# Fitting a minibinder along the strand of a dehydrase

A phenylalanine sits at the start of a strand in 3R-hydroxymyristoyl ACP dehydrase, a fatty acid synthesis enzyme from Bacillales, offering its ring to a 94-residue minibinder. Every structure here is computed, and every binding change is a model's prediction rather than a measurement.

The target: MTDKKRDAITDRLPHRYPFLMVDCITDIQEGQWAKGTKKVTGTEWYFAGEGSERTMPHTMIVEALAQLGALAAMGQGGRLGFLSSIKGAEFCGHASPGDCLFLEYTLIKARRGFVVGRGQAAVEGKVIVSVDEIMVYIFE

The starting binder: HYRIDEMIFISFPSTDGGGRINYLFLDGEEEIKEAKEFFRKRLKEFEALEKSDPDFDPDTHRVRHEGMSFTMEDVKIVLEVLERMDGFDIIFDN

Computed backbone of the complex, before any changes:
């Protein structure tokens, strides 16, 4: 038996993070845009608080859009990308357990490891989050 | 219903593999400068501990900033992103 735990840690970090917040890529045009979905469940870690009304944090919705944007920019790269800034964000509604988020990201430009695009998230056809510019830094 | 016109919003997965997300929100040059100074100082403290304390564990020793908890690796990530943005004409300004 090899020391699988140590090796797995170094192998898992880059691949695990980009895919944790997006359940399915429904359509993609590499280098241009991507569409995906996220099923909001009541068992996710960010719901481990008090209160009778629970909504997916808006910051987590933006993170999902950023991950979708990294996929749109890189395709199948598996490289680690981190959200770094946002511009023109509007938060017009909420997603609750049982909802399905429909995510769209359109690439605007990329340079020097930064990827910038616009994104939106919708529930039942109504946009609840839109961001004019989402910037993601992608590590090599 | 609310709006954010422009902000540095750094988010990254926890380095402990638990799926948690760390956040850093910075609005304007002064907050950016203060954050860099804070995290550079914390990094030097981590490096000193690494050399001097045989019980130092970089995976569990953490510093706090605005309600969030950062390991040594988290601090390195934040600094790399912030420093790469220095002097960079961020597309958000066009």
């Amino acid at each position: 038996m090899t020391d699988k735990k140590r090796d797995a840690i170094t192998d898992r970090l880059p691949h695990r993070y980009p895919f944790l917040m997006v359940d399915c890529i429904t359509d993609i045009q590499e280098g241009q845009w991507a569409k995906g979905t996220k099923k909001v469940t009541g068992t996710e870690w960010y719901f481990a608080g008090e209160g009778s009304e629970r909504t997916m944090p808006h910051t987590m919705i933006v993170e999902a859009l950023a991950q979708l944007g990294a996929l749109a920019a890189m395709g199948q790269g598996g490289r680690l990308g981190f959200l770094s800034s946002i511009k023109g964000a509007e938060f017009c509604g909420h997603a609750s357990p049982g909802d399905c988020l429909f995510l769209e990201y359109t690439l605007i430009k990329a340079r020097r490891g930064f990827v910038v695009g616009r994104g939106q998230a919708a529930v039942e056809g109504k946009v609840i989050v839109s961001v004019d510019e989402i910037m993601v830094y992608i590590f090599e | 219903h609310y709006r954010i016109d422009e902000m540095i919003f750094i988010s990254f997965p926890s380095t402990d593999g638990g799926g948690r997300i760390n956040y850093l929100f910075l609005d304007g040059e002064e907050e950016i400068k203060e954050a860099k100074e804070f995290f550079r100082k914390r990094l030097k403290e981590f490096e000193a501990l690494e050399k001097s304390d045989p019980d130092f564990d970089p995976d569990t020793h953490r510093v706090r900033h605005e309600g969030m908890s950062f390991t040594m690796e988290d601090v390195k990530i934040v600094l790399e992103v912030l420093e790469r943005m220095d002097g960079f004409d961020i597309i958000f300004d066009n």

The binder's first two strands make backbone hydrogen bonds along the target's L83 to F91, and its second helix lies against the target's F82, F114 and Y137. Each round mutates the reference, the best binder so far.

## The paired strands

The binder's Y2 hydrogen-bonds to target H58 and packs on F91, E6 grazes target I86 and K87, and P13 rests on target Y17 and F82. What does Y2W+E6Q+P13A do to the interaction? It is predicted to loosen it. No reliable pose emerges, so the three effects cannot be separated.

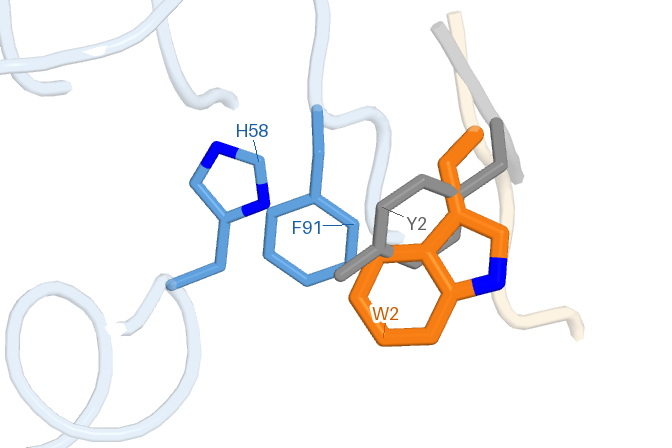
Y2W beside target H58 and F91, with the old side chain gray, the new one orange and the target's residues blue. In every panel, a dashed line is a polar contact in that particular model; only those that persist from model to model count as bonds in the text.

Binder M7 pairs its backbone with target I86. How does M7Y compare with the reference? It falls short in predicted affinity, and its placement is uncertain. A rigid ring may fit less easily here than flexible methionine.

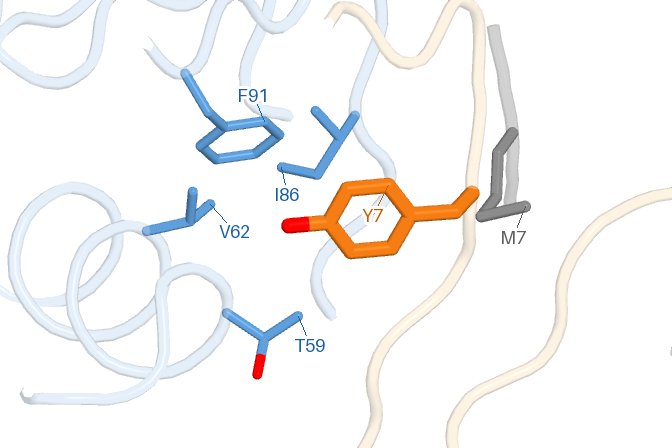
M7Y with target T59, V62, I86 and F91.

Binder I4 packs on target I86 and F91, F12 on target F82, and F25 on target T59. What does I4F+F12W+F25Y do to affinity? The model expects a drop and finds no convincing pose. All three side chains grow, so crowding is plausible.

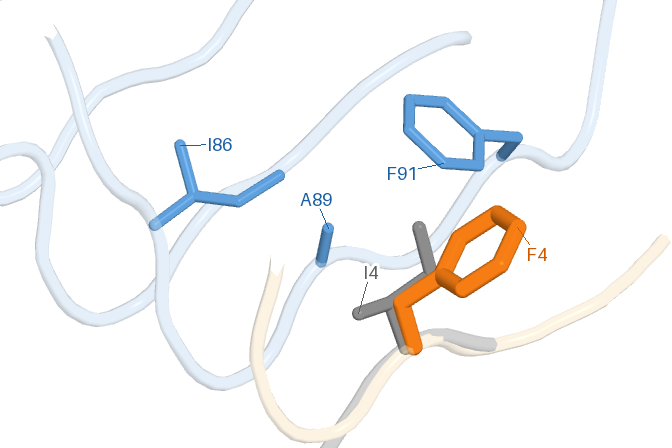
I4F with target I86, A89 and F91.

Binder I8 only brushes target S84 and S85. Is the effect of I8Q positive, negative or null? Negative, in the prediction, with no dependable pose. Such light contacts explain little, but branched isoleucine may help the binder's strand keep its shape.

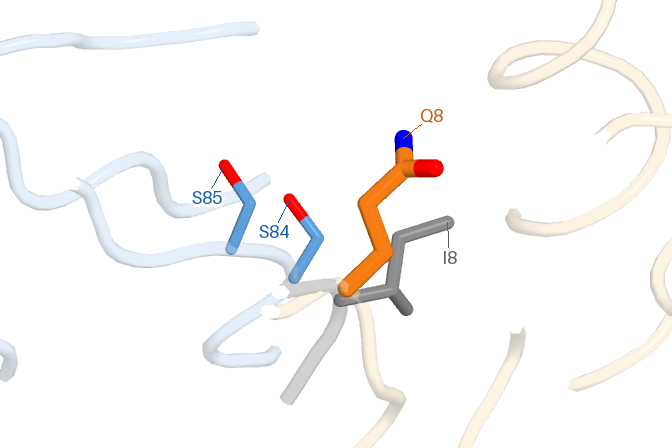
I8Q with target S84 and S85.

Binder I4 lies against target I86 and F91, I21 touches target W45, and I91 has no steady partner. Is I4T+I21E+I91L an improvement? No, it is a predicted step backward, without a trustworthy pose. Putting polar groups at two hydrophobic contacts could be the cost.

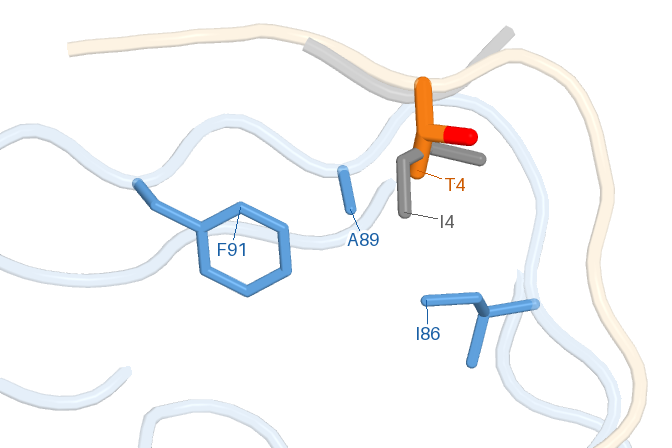
I4T with target I86, A89 and F91.

## The tail and the second helix

F92, in the binder's tail, makes no lasting target contact. Does F92K leave binding unchanged? No, predicted binding goes up, and this becomes the reference. The lysine finds no partner either, but binder I90 gains packing and a backbone hydrogen bond with target K109, and binder V81 reaches target F139. Replacing a hydrophobic ring with a charge may let the tail settle differently.

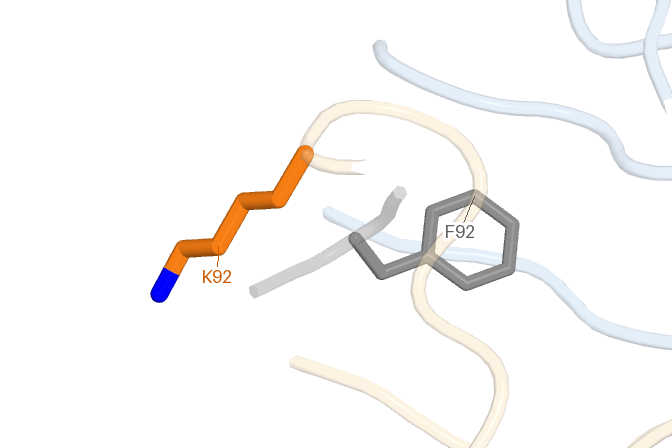
F92K, with the old binder laid onto the new pose and no target residue close enough to draw.

Binder Y2 meets target H58 and F91, E80 packs on target F139, and R84 lies on target F114 and hydrogen-bonds to Y137. What does Y2L+E80Q+R84F do to the interaction? It loosens it sharply in the model, leaving no credible pose. Two side-chain hydrogen bonds become impossible, which may contribute.

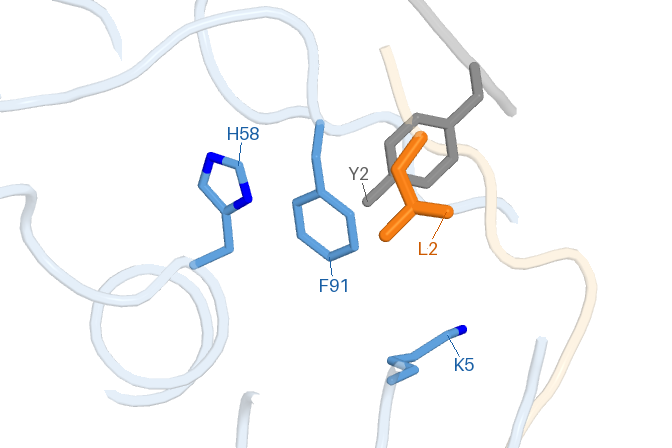
Y2L with target K5, H58 and F91.

## Along the strand edge

Binder D5 makes a backbone hydrogen bond with target G88. How does D5N compare with the reference? Its predicted affinity matches closely, and the reference stays. The bond survives, suggesting that the charge matters little.

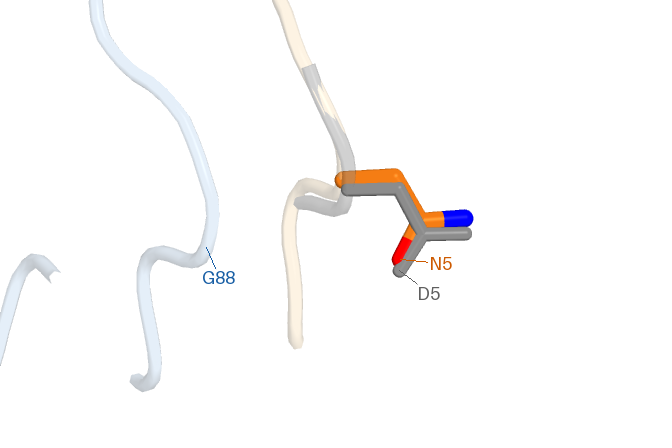
D5N with target G88.

Binder I8 skims target S84 and S85. What does I8Y do to affinity? It reduces predicted affinity steeply, and the pose is unresolved. Glutamine and tyrosine both lose here, consistent with a structural role for isoleucine.

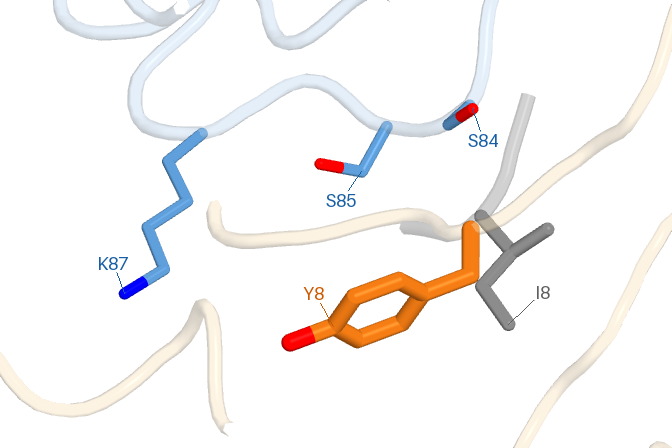
I8Y with target S84, S85 and K87.

Binder R3 touches target G88 and forms a salt bridge with E90. Is the effect of R3L positive, negative or null? Essentially null in the prediction, so it is not kept. Leucine still packs on target E90, and the salt bridge appears dispensable.

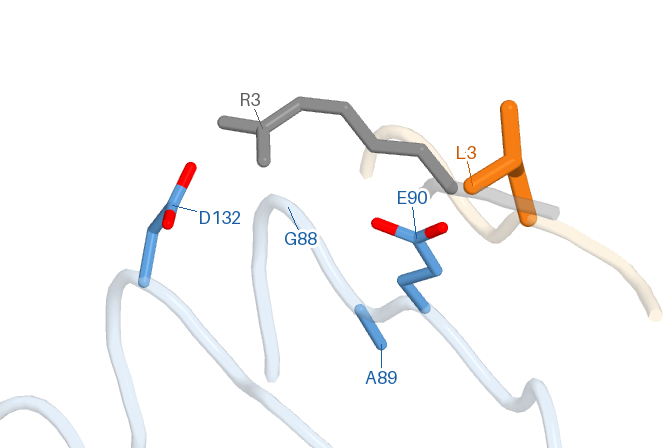
R3L with target G88, A89, E90 and D132.

## The contacts flanking the strands

Binder Y2 engages target H58 and F91, P13 sits on target F82, and I90 nestles among target K109 to R111, F114 to V116, and M135. Is Y2W+P13I+I90V an improvement? No, the model puts it far behind. W2 keeps the tyrosine's contacts, but I13 trades target F82 for F19, and V90 retains only target K109 and V116. Thinner tail packing may be partly responsible.

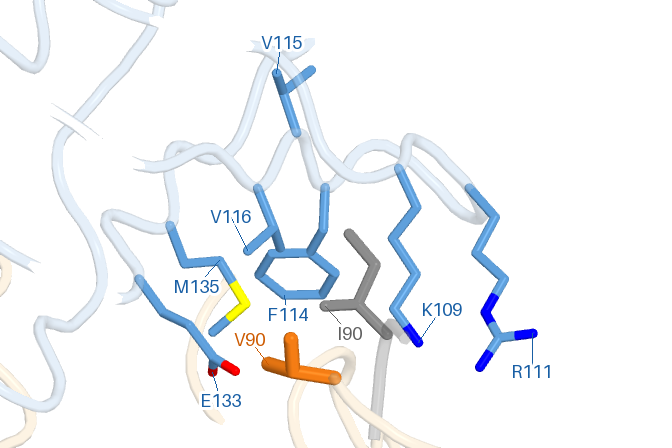
I90V with target K109, R111, F114, V115, V116, E133 and M135.

Binder E6 grazes target I86 and K87, I10 grazes target L83 and S84, and F88 packs on target R111, R112 and F114. Does E6W+I10V+F88Y leave binding unchanged? No, computed binding falls a long way. W6 gains packing on target K87 and V10 stays marginal, while Y88 keeps only target F114. Binder R84 and I90 also lose packing, hinting at a disturbed helix and tail.

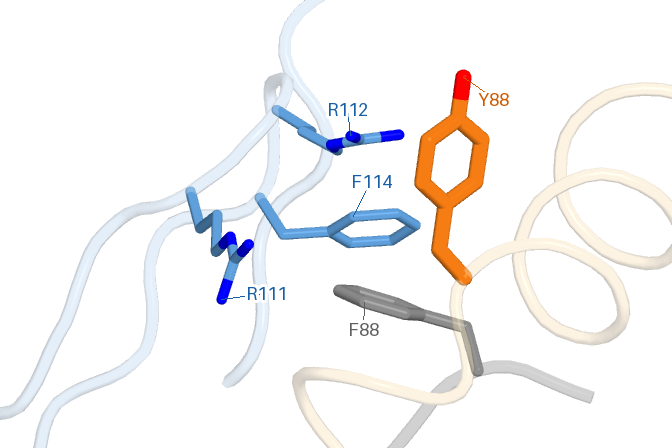
F88Y with target R111, R112 and F114.

Binder I10 lightly meets target L83 and S84, P13 rests on target F82, and R20 has no steady partner. What does I10H+P13F+R20F do to the interaction? It is predicted to loosen it greatly. The pose shifts: H10 meets target F82, F13 reaches target Q67, A70, G81 and V136, and F20 finds target R16. Binder E80 leaves target F139. The new rings may gain their contacts at the expense of the overall fit.

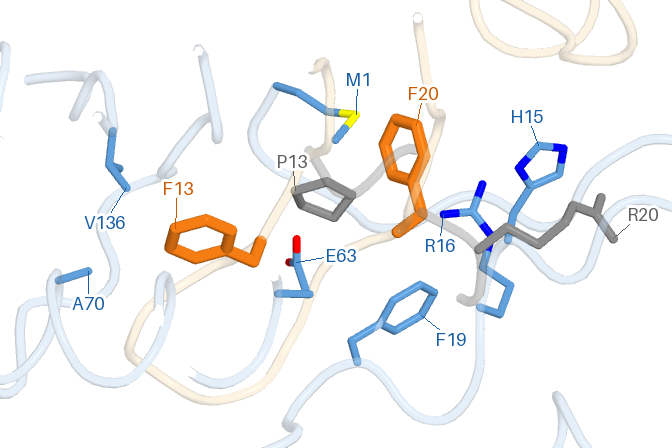
P13F and R20F, with the old binder laid onto the new pose, beside target M1, H15, R16, F19, E63, A70 and V136.

Binder E6 and I10 skim the target's strand, while F12 packs on target F82. How does E6K+I10D+F12Y compare with the reference? It falls far short in the prediction, with no secure pose. Aspartate suits strands poorly and may weaken the pairing, though it is not tested alone.

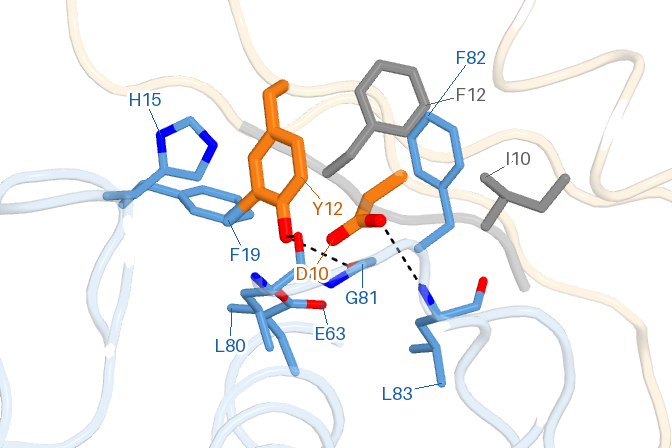
F12Y and I10D with target H15, F19, E63, L80, G81, F82 and L83.

Binder I90 fills the patch around target K109, V116 and M135. What does I90L do to affinity? The model says it falls. Leucine keeps the backbone bond to target K109 but packs only on R111, and binder I91 loses target E133. The two side chains are isomers, so shape probably matters here.

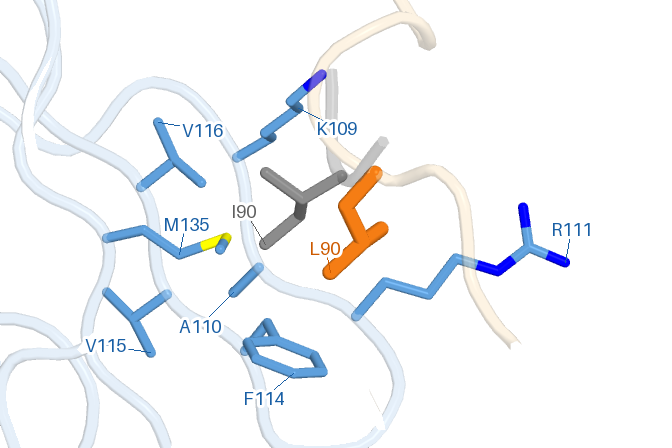
I90L with target K109, A110, R111, F114, V115, V116 and M135.

## The faces of the sheet and helix

Binder E6 brushes target I86 and K87, Y23 lies on target W45 and M60, and I77 touches target F82. Is the effect of E6H+Y23F+I77M positive, negative or null? Positive, by prediction, and all three enter the reference. H6 packs on target K87, F23 on target T59, M60 and E63, and M77 on target L80, F82 and F139. Flexible methionine may suit that hydrophobic cluster, but the credit cannot be divided.

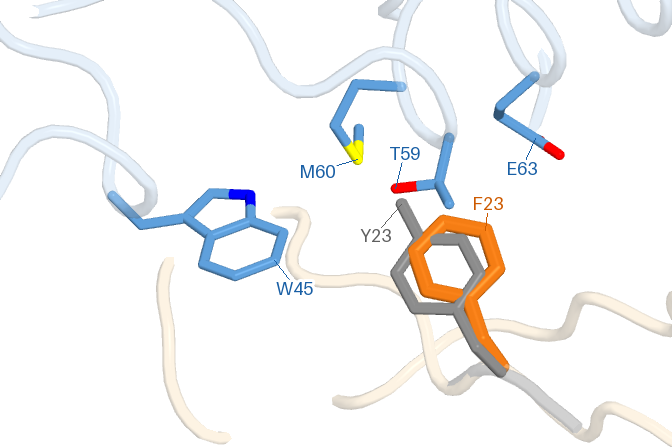
Y23F with target W45, T59, M60 and E63.

Binder R84 packs on target F114 and Y137, hydrogen-bonding to the latter. Is R84M an improvement? No, it is a large predicted step backward. Methionine keeps both rings and touches target R112, but the hydrogen bond disappears and binder I90 loses target K109 and A110. Arginine may help position the tail.

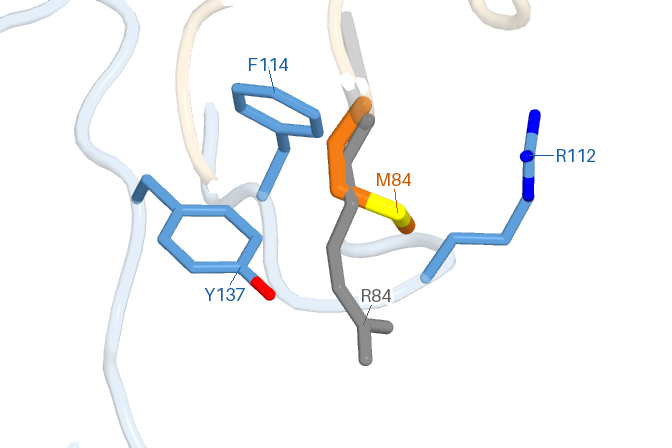
R84M with target R112, F114 and Y137.

Binder F9 packs on target T59, V62, L83 and I86 and pairs its backbone with S84. Does F9L leave binding unchanged? No, modelled binding goes up, making this the reference. Leucine keeps only target L83 and the backbone bond. Fewer contacts do not explain a gain, though a smaller side chain might let the strands sit more comfortably.

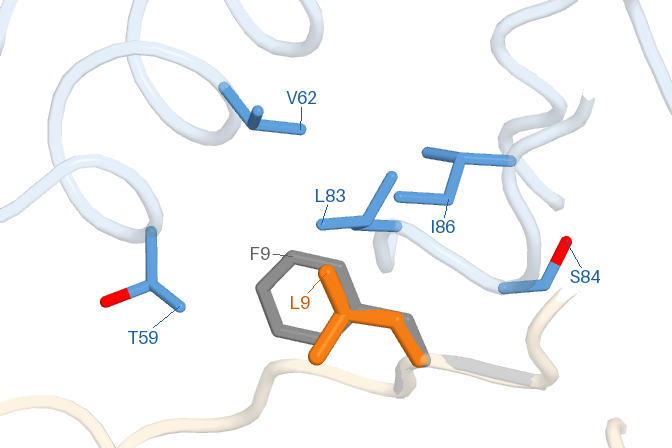
F9L with target T59, V62, L83, S84 and I86.

Binder R3 now barely reaches target E90 and its neighbours, L9 packs on target L83, and E73 has no steady contact. What does R3Q+L9R+E73Q do to the interaction? The model has it loosening severely. Q3 hydrogen-bonds to target E90, R9 forms a salt bridge with target E63, and Q73 stays free. However, binder S11 loses a hydrogen bond to target L83, and binder I10 and F23 lose packing. A charge in this largely hydrophobic spot may cost more than the bridge repays.

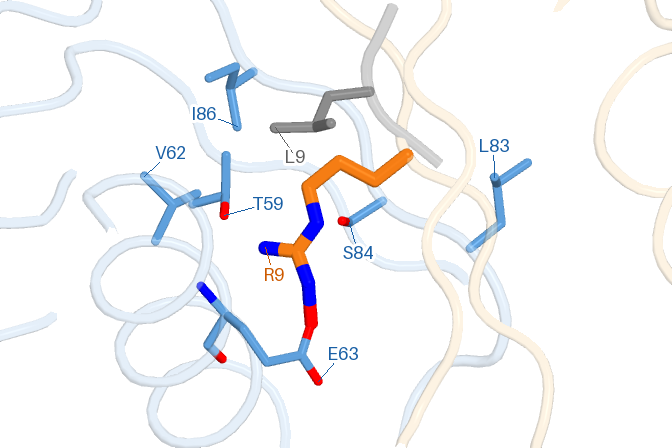
L9R with target T59, V62, E63, L83, S84 and I86.

## What this target wants

The best design carries E6H+F9L+Y23F+I77M+F92K. It has a confidently modelled interface and is predicted to bind far better than the start.

Its sequence: HYRIDHMILISFPSTDGGGRINFLFLDGEEEIKEAKEFFRKRLKEFEALEKSDPDFDPDTHRVRHEGMSFTMEDVKMVLEVLERMDGFDIIKDN

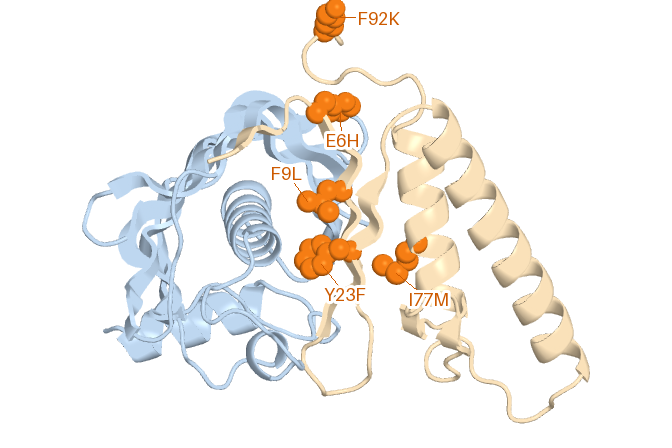
The final complex, with the target pale blue, the binder pale orange and the side chains that differ from the start as orange spheres.

The predictions favor backbone pairing along the target's L83 to F91, supported by binder Y2 hydrogen-bonding to target H58 and binder S11 to target E63. In the binder's strands, they prefer isoleucine at 8, methionine over tyrosine at 7 and leucine over phenylalanine at 9. Binder positions 3 and 5 each tolerate losing their charge.

Around the strands, the favored design covers target F82 with F12, P13, M77 and V81, and target T59 and M60 with F23, although most of these choices lack a separate test. Arginine at binder position 84 and phenylalanine at 88 lie against target F114. The tail does best with isoleucine at 90, against target V116 and M135, and lysine rather than phenylalanine at 92.

The predictions discourage tyrosine at binder positions 7 and 8, reshaping I90 and, more tentatively, adding charge at 9 or 10. Extra contacts alone are a poor guide, since several variants gain them while losing predicted affinity.